The target was a plasmid stabilization protein from an unclassified Sulfuricurvum, with this sequence: MNFSVFWTDAAQNDLSTLVEHIYQESPQNARTIFHTIRERSESLNRFPERGRVVPELSDIGLFTYRELIIERWRLIYKIDAHRVFVTALFDSRQNMEDILFQRLIRR

Its site was a mostly helical surface bordered by a strand. The binder was a nanobody, numbered here sequentially along its chain, and it started as: QVQLQESGGGLVQAGGSLRVSCAASGRISSRYPMAWFRQAPGKEREFLAAMDMTGSAEYGDSVRGRFTISRDYAKNSVDLQLDGLRPEDTAVYYCAASKNPLYVSRPSNYDYWGQGTQVTVSS

The two are predicted to dock like this:
């Protein structure tokens, strides 16, 4: 069963910010990371349950969000029927609880 | 809401060149993939070129080396330079934009489309 993969506006903003930041230091690294992230998110069209449940969220009883680890970045997504929604993308050094709380709970 | 308008089509002799432009209304972020497709009568829409948010270009096999995609940030436009034109390049040329970074070469991944501009290449 193939899934449709969508990026929320917030996740698209995350990607743009990440890529623009890296581009200032190394255009080549920015292109490499962008294409890697795109490829990994596209792969969620098959077997999206393979991503682990986000541990910080499962610790507080939220099991609907999963992640892929891409180098030092975390791609956060949820599965709804035959759709995958990429909801966040952030550097693993960032305060995950603040970012996820503001986006996932505020909805 | 994004609206796209193509321009620059016309009649040209084989071996000639044209530049088609796609002007966007509203705010199109550089993060949106933008692409050019074409469709000849009786054929499916064909991918020509796309530019992703990093400024990297991808080209369809039939046009690689002849067509060049570029972005003009001052005019908020994406252009396609058509060189070495052949009669089989005759088609309506369409500009498209997507909010989704996936599958840049597939028409089904594009949310916004222009009305098209006709390019006719005479023998």
């Amino acid at each position: 069963m193939n899934f449709s993969v969508f990026w929320t506006d917030a996740a698209q903003n995350d990607l743009s910010t990440l890529v623009e930041h890296i581009y200032q230091e190394s255009p080549q690294n920015a292109r490499t990371i962008f294409h890697t992230i795109r490829e990994r998110s596209e792969s969620l069209n098959r077997f999206p349950e393979r991503g682990r449940v986000v541990p910080e969220l499962s610790d507080i009883g939220l099991f609907t969000y999963r992640e892929l680890i891409i180098e030092r970045w975390r791609l956060i997504y949820k599965i709804d029927a035959h759709r995958v929604f990429v909801t966040a993308l952030f550097d693993s050094r960032q305060n995950m609880e603040d970012i996820l709380f503001q986006r996932l709970i505020r909805r | 809401q994004v609206q796209l308008q193509e321009s620059g089509g016309g009649l040209v002799q084989a071996g000639g060149s044209l530049r088609v432009s796609c002007a966007a209304s509203g705010r199109i972020s550089s993060r949106y993939p933008m692409a050019w497709f074409r469709q000849a009568p009786g054929k499916e829409r064909e991918f020509l070129a796309a530019m992703d948010m990093t400024g990297s270009a991808e080209y369809g096999d039939s046009v690689r080396g002849r067509f060049t995609i570029s972005r003009d940030y001052a005019k908020n436009s994406v252009d396609l330079q058509l060189d070495g034109l052949r009669p089989e390049d005759t088609a309506v040329y369409y500009c498209a934009a997507s909010k989704n970074p996936l599958y840049v070469s597939r028409p089904s991944n594009y949310d916004y489309w222009g009305q098209g501009t006709q390019v006719t290449v005479s023998s």

At the outset, the binder's CDR2 lay against target Phe34 and the surrounding helical residues, CDR3 reached target Val5 and Trp7 on the strand, and CDR1 touched target Ser16. All structures and binding effects described here were predicted by computation, and none was measured in a laboratory.

Round 1 made three mutations in the binder, Arg31→Asn, Asp52→Asn and Tyr103→Leu, and the variant was predicted to bind more weakly. Binder Arg31 had rested on target Ser16, Asp52 had touched target Phe34 and hydrogen-bonded to His35, and Tyr103 had leaned on target Glu42. The variant could not be placed reliably, leaving its contacts unknown. The starting sequence remained the working design.

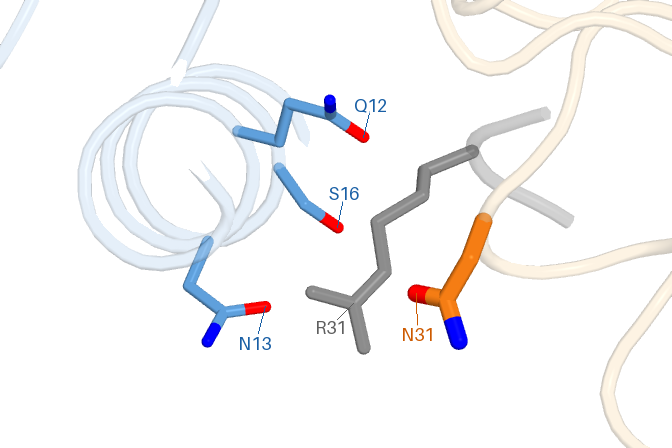
Binder Arg31→Asn is superimposed near target Gln12, Asn13 and Ser16, with the old side chain gray, the new one orange and target residues blue. Throughout, dashed lines are the polar contacts of just the one model drawn; the text follows the consensus of the predictions, so the two can differ.

Round 2 tried Thr54→Val, which left predicted binding about the same. Like threonine, valine sat against target Arg31 and Phe34, suggesting that a small branched shape mattered more at this CDR2 position than the hydroxyl. A backbone hydrogen bond to target Arg31 appeared, while binder Glu58 lost its salt bridge to target Arg38. The mutation was not kept.

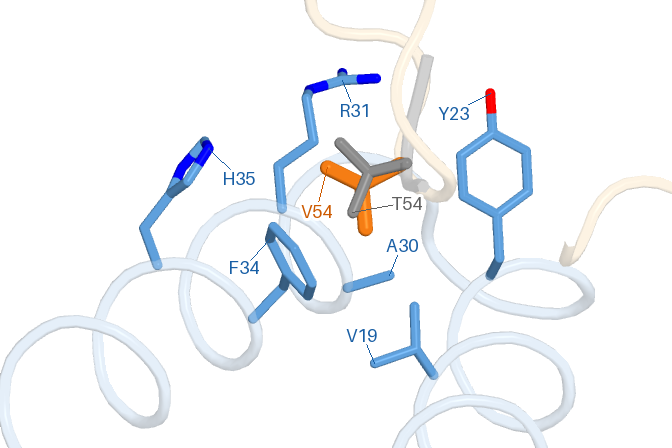
Thr54→Val is shown among target Val19, Arg31, Phe34 and His35.

In round 3, Met53→Trp and Leu102→Tyr gave a design predicted to bind more weakly. Met53 in CDR2 had nestled against target Leu15, Ser16, Val19 and Phe34, and Leu102 in CDR3 against target Val5 and Arg38. Rigid aromatic rings may have fitted these spaces poorly, but no dependable arrangement emerged to show it. Both mutations were dropped.

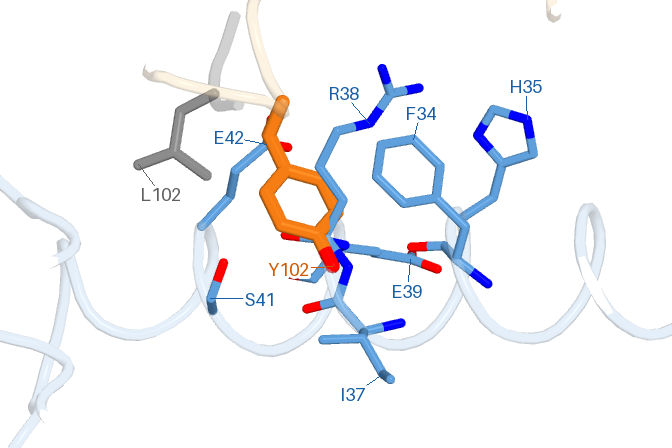
Leu102→Tyr is superimposed beside target Phe34, Arg38, Ser41 and Glu42.

Round 4 paired Ser56→Asn with Leu102→Gln, and the nanobody was expected to bind more weakly. Ser56 in CDR2 had only grazed target Arg31 and His35, whereas Leu102 had supplied a nonpolar surface to target Val5 and Arg38. A polar amide there was a plausible cost, though the complex was too uncertain to confirm this. The pair was set aside.

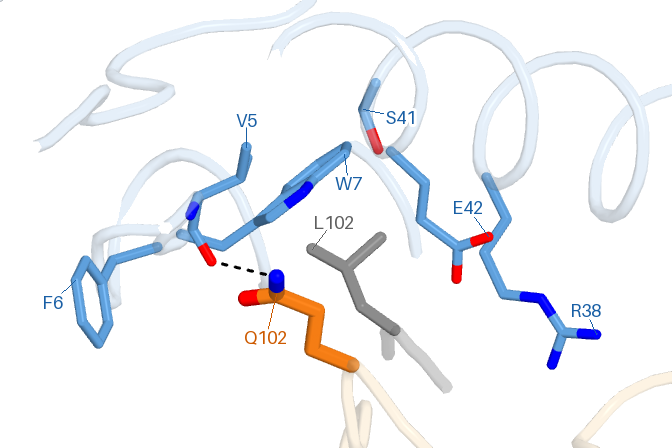
Leu102→Gln is shown with target Val5, Trp7, Arg38 and Glu42.

With Thr54→Leu and Ser56→Tyr in round 5, the binder was predicted to bind more weakly. Both mutations enlarged CDR2 side chains facing the target helix that carried Arg31, Phe34 and His35. Crowding was one possible reason, but the new contacts were unresolved, and the working design stayed unchanged.

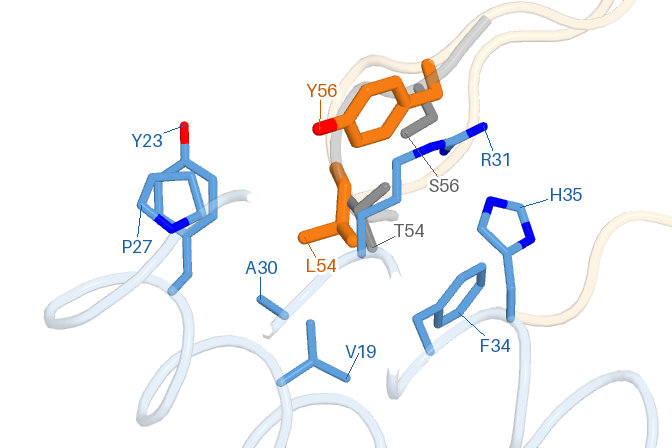
Thr54→Leu and Ser56→Tyr are shown near target Tyr23, Arg31, Phe34 and His35.

Round 6 introduced Arg27→Asn in CDR1 and Lys99→Gln in CDR3, and this design was predicted to bind more tightly. Position 27 had no lasting target contact before or after, and Gln99 lacked the backbone hydrogen bond that Lys99 had made to target Gln12. Elsewhere, binder Arg31 moved from target Ser16 to Tyr23, and binder Thr54 gained a backbone hydrogen bond to target Arg31. Removing positive charge may have helped, but the mutated residues' own contacts did not explain the gain. Both mutations entered the working design.

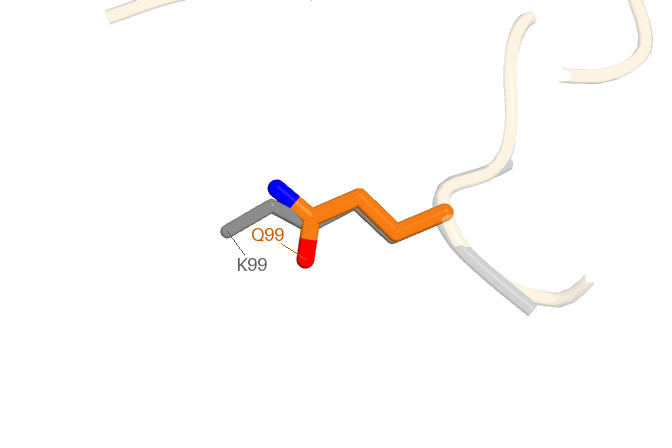
Lys99→Gln is superimposed, with no target residue near enough to draw.

Round 7 tested Arg31→Lys and Thr54→Met, a combination predicted to bind much more weakly. Binder Arg31 had been lying against target Tyr23, and Thr54 against target Arg31 and Phe34. Lysine lacks the flat guanidinium group that suits an aromatic ring, and methionine is much longer than threonine. Either could have been responsible, and the variant, which had no clear placement, was discarded.

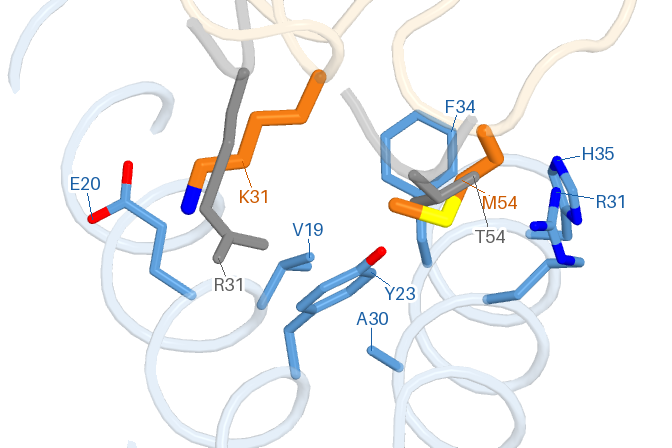
Binder Thr54→Met and Arg31→Lys are shown with target Glu20, Tyr23, Arg31 and Phe34.

In round 8, Ser30→Gly and Val104→Leu yielded a nanobody computed to bind more tightly. Neither position held a steady contact in either form, but binder Leu102 picked up packing against target Gln12. The benefit was probably indirect, perhaps from glycine's backbone freedom in CDR1 or from leucine adjusting CDR3. Both were carried forward.

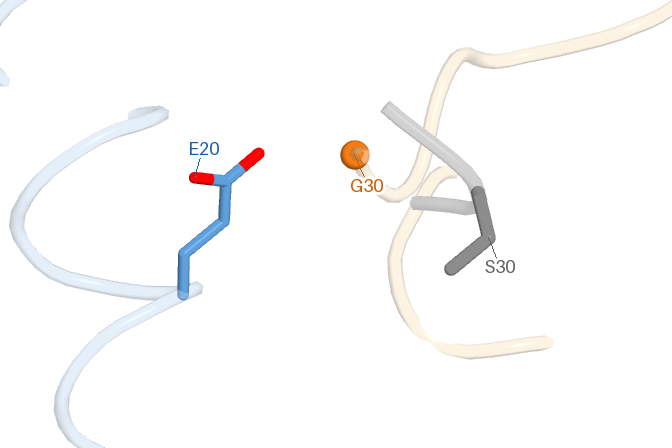
Ser30→Gly is superimposed beside target Glu20.

Round 9 made the single mutation Pro33→Ala, and the design was predicted to bind more tightly. Neither residue engaged the target steadily, yet nearby in CDR1, Ser29 settled on target Tyr23, and binder Arg31 left that ring for a salt bridge with target Glu20. Binder Pro101 also reached target Ser16, while Met53 lost contact with target Glu20 and Phe34. Releasing proline's backbone constraint may have let CDR1 lie more favorably along the helix. Ala33 joined the working design.

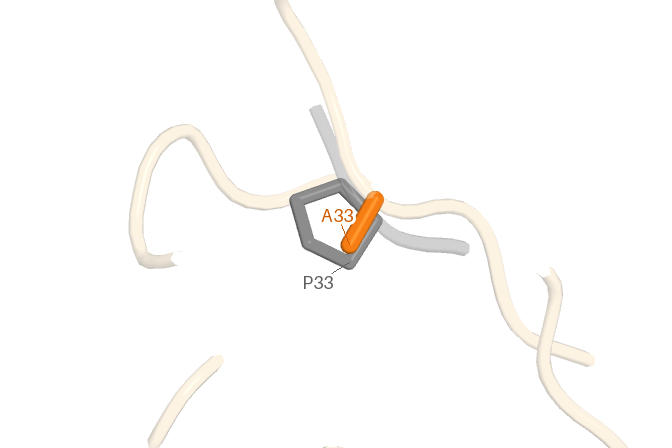
Pro33→Ala is shown, with no target residue within drawing range.

After Leu102→Ser in round 10, the binder was predicted to bind far more weakly. Leucine had been packed among target Trp7, Gln12, Leu15 and Arg38, and the serine variant found no convincing position on the target. A short polar side chain presumably could not fill this partly hydrophobic space. Leucine was retained.

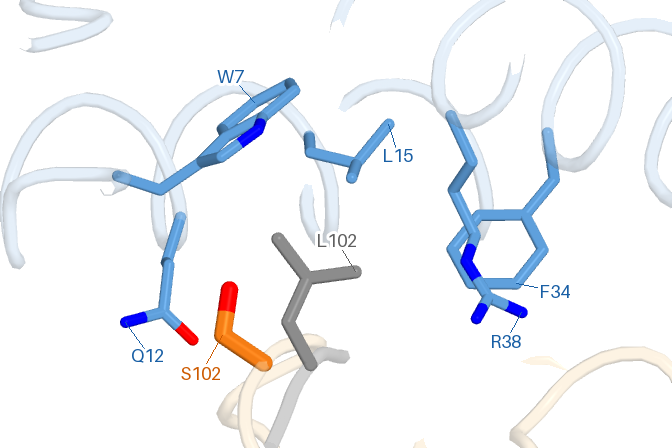
Leu102→Ser is superimposed among target Trp7, Gln12, Leu15, Phe34 and Arg38.

Round 11 combined Met53→His, Ser56→Thr and Tyr103→Asn, and the result was predicted to bind more tightly. Where methionine had touched target Ser16 and Val19, His53 met the ring of target Phe34. Thr56 packed against target His35, replacing serine's hydrogen bonds to target Arg31 and His35. Asn103 made no persistent contact, giving up tyrosine's hydrogen bond to the target Trp7 backbone and its packing on Gln12.

Binder Pro101 and Leu102 also left target Gln12, and Pro101 left Ser16. In CDR1, however, Asn27 gained a hydrogen bond to target Glu20, Gly30 bonded to the same residue backbone to backbone, and binder Arg31 added a backbone hydrogen bond to target Ser16. The gain may have come from this broad resettling, and no single mutation could be credited. All three were adopted.

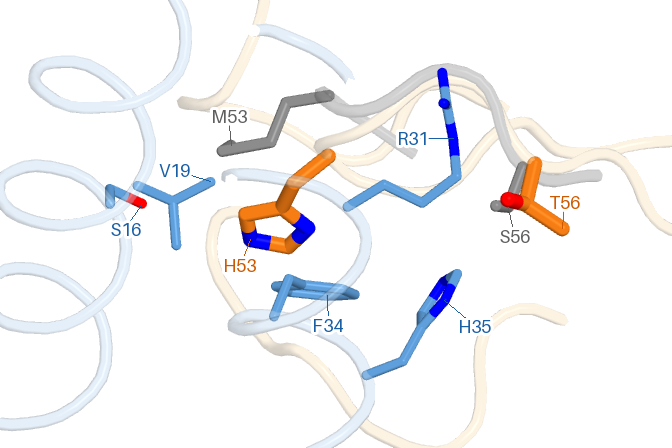
Met53→His and Ser56→Thr are shown with target Ser16, Val19, Arg31, Phe34 and His35.

Round 12 tried His53→Trp, which was predicted to make the nanobody bind much more weakly. Histidine had fitted against target Phe34, but the tryptophan variant could not be positioned with confidence. Together with round 3, this suggested that a double ring was too large here. His53 stayed.

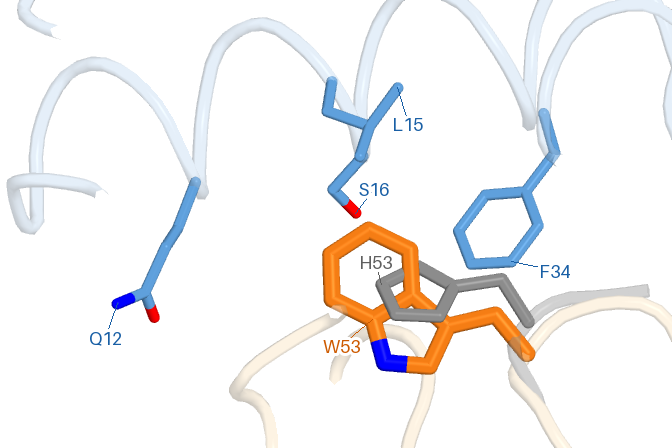
His53→Trp is shown beside target Gln12, Leu15, Ser16 and Phe34.

The Asp52→Tyr variant of round 13 was expected to bind far more weakly. Aspartate had touched target Phe34, hydrogen-bonded to His35 and formed a salt bridge with Arg38. Tyrosine removed the charge and added bulk, which probably disrupted that network, although its own contacts were undetermined. It was not taken forward.

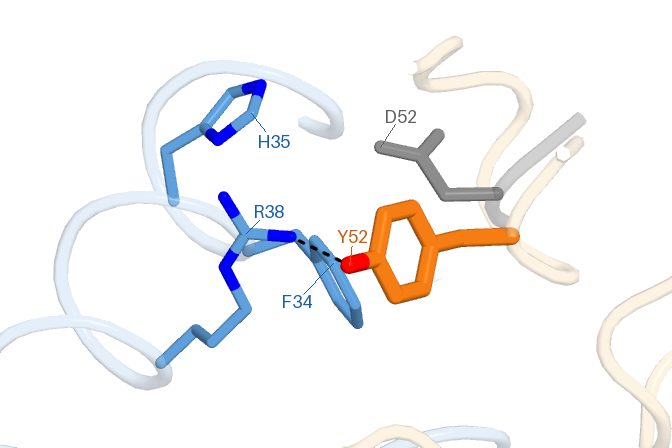
Asp52→Tyr is shown with target Phe34, His35 and Arg38.

Round 14 brought Asn27→Gln and Asp111→Ser, with essentially no change in predicted binding. Gln27 rested against target Glu20 where asparagine had made a hydrogen bond, and position 111 in CDR3 had no stable contact either way. That hydrogen bond therefore seemed dispensable. The working design was left as it stood.

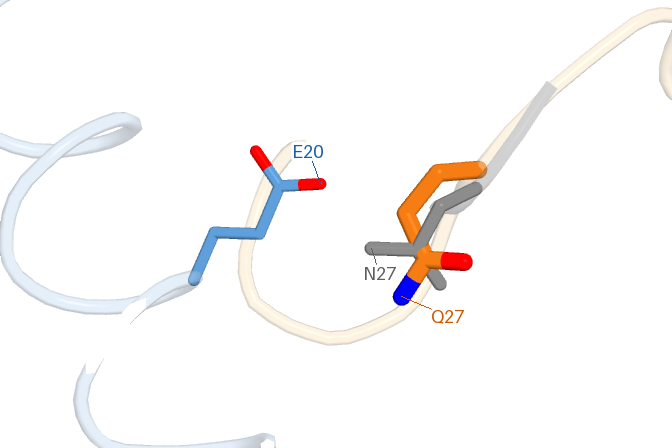
Asn27→Gln is shown next to target Glu20.

In round 15, a binder carrying Arg31→Val and Pro101→His was predicted to bind much more weakly. Binder Arg31 had made hydrogen bonds to target Asn13 and Ser16 and a salt bridge with Glu20, while Pro101 had sat among target Trp7, Leu15 and Phe34. Valine could not supply the charge, and histidine was perhaps too large and polar for proline's hydrophobic niche. No trustworthy complex emerged, and neither mutation was kept.

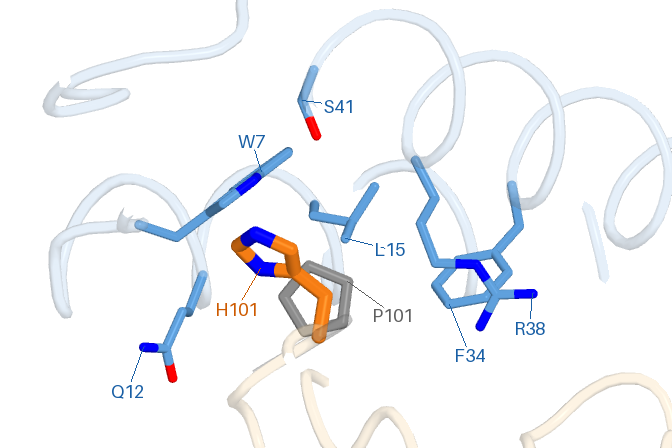
Pro101→His is superimposed among target Trp7, Gln12, Leu15 and Phe34.

Round 16 changed adjacent CDR3 residues, Pro101→Ala and Leu102→Phe, and the design was modelled as binding far more weakly. The original pair had covered target Val5, Trp7, Leu15, Phe34, Arg38 and Glu42. Alanine may have left a gap, or phenylalanine may have crowded the site, but the variant's geometry was too doubtful to tell. Both were dropped.

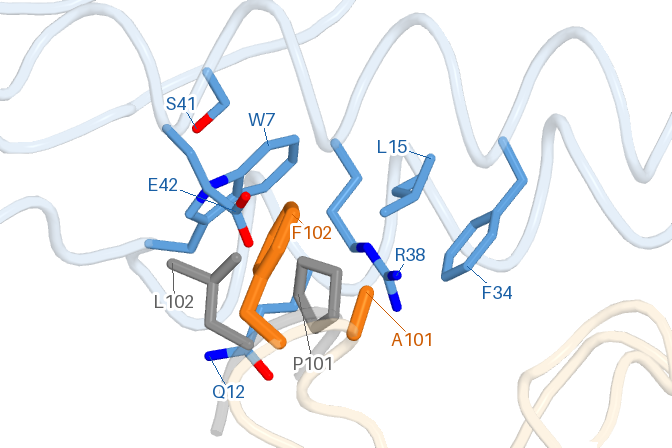
Pro101→Ala and Leu102→Phe are shown with target Trp7, Leu15, Phe34 and Arg38.

Round 17 made Thr54→Asn and Leu102→Asn, and this variant was predicted to bind much more weakly. Thr54 had packed against target Arg31 and Phe34, and Leu102 against target Val5, Trp7, Arg38 and Glu42. Polar amides probably suited these packing roles poorly, although their contacts were unresolved and their effects could not be separated. The working design was retained.

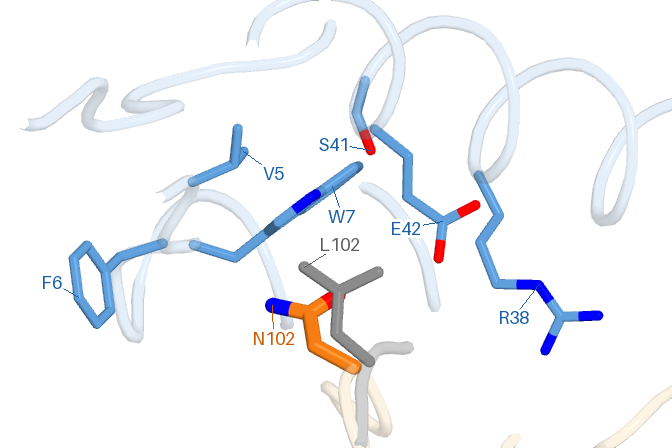
Leu102→Asn is superimposed near target Val5, Trp7, Arg38 and Glu42.

The best design overall came from round 11 and was predicted to bind far more tightly than the start, with a confidently modelled interface. It carried Arg27→Asn, Ser30→Gly, Pro33→Ala, Met53→His, Ser56→Thr, Lys99→Gln, Tyr103→Asn and Val104→Leu, giving: QVQLQESGGGLVQAGGSLRVSCAASGNISGRYAMAWFRQAPGKEREFLAAMDHTGTAEYGDSVRGRFTISRDYAKNSVDLQLDGLRPEDTAVYYCAASQNPLNLSRPSNYDYWGQGTQVTVSS

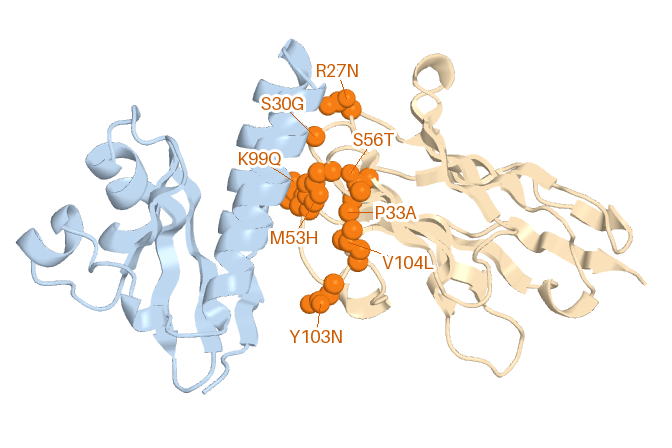
The whole final complex is shown with the target pale blue, the binder pale orange and side chains that differ from the start as orange spheres.

For this target, the predictions favored a compact nonpolar pair in CDR3, with Pro101 against target Trp7, Leu15 and Phe34, and Leu102 reaching target Val5, Trp7 and Arg38. In CDR2 they favored an acid at 52 facing target His35 and Arg38, a moderately sized residue such as histidine at 53, and small side chains at 54 and 56. In CDR1 they favored arginine at 31, paired with target Glu20, and alanine over proline at 33. Contacts from binder Ser29 and framework Tyr73 to target Tyr23, and from binder Gln99 and Asn100 to target Gln12, rounded out the interface.

The clearest things to avoid, each tested alone, were serine at binder position 102, tryptophan at 53 and tyrosine at 52. Amides or aromatics at 102, larger residues at 54 and replacements at 31 or 101 were also disfavored, though only in combinations. Several predicted gains came from loop positions with no steady target contact, which suggested preserving the central side chains while adjusting the loops that present them.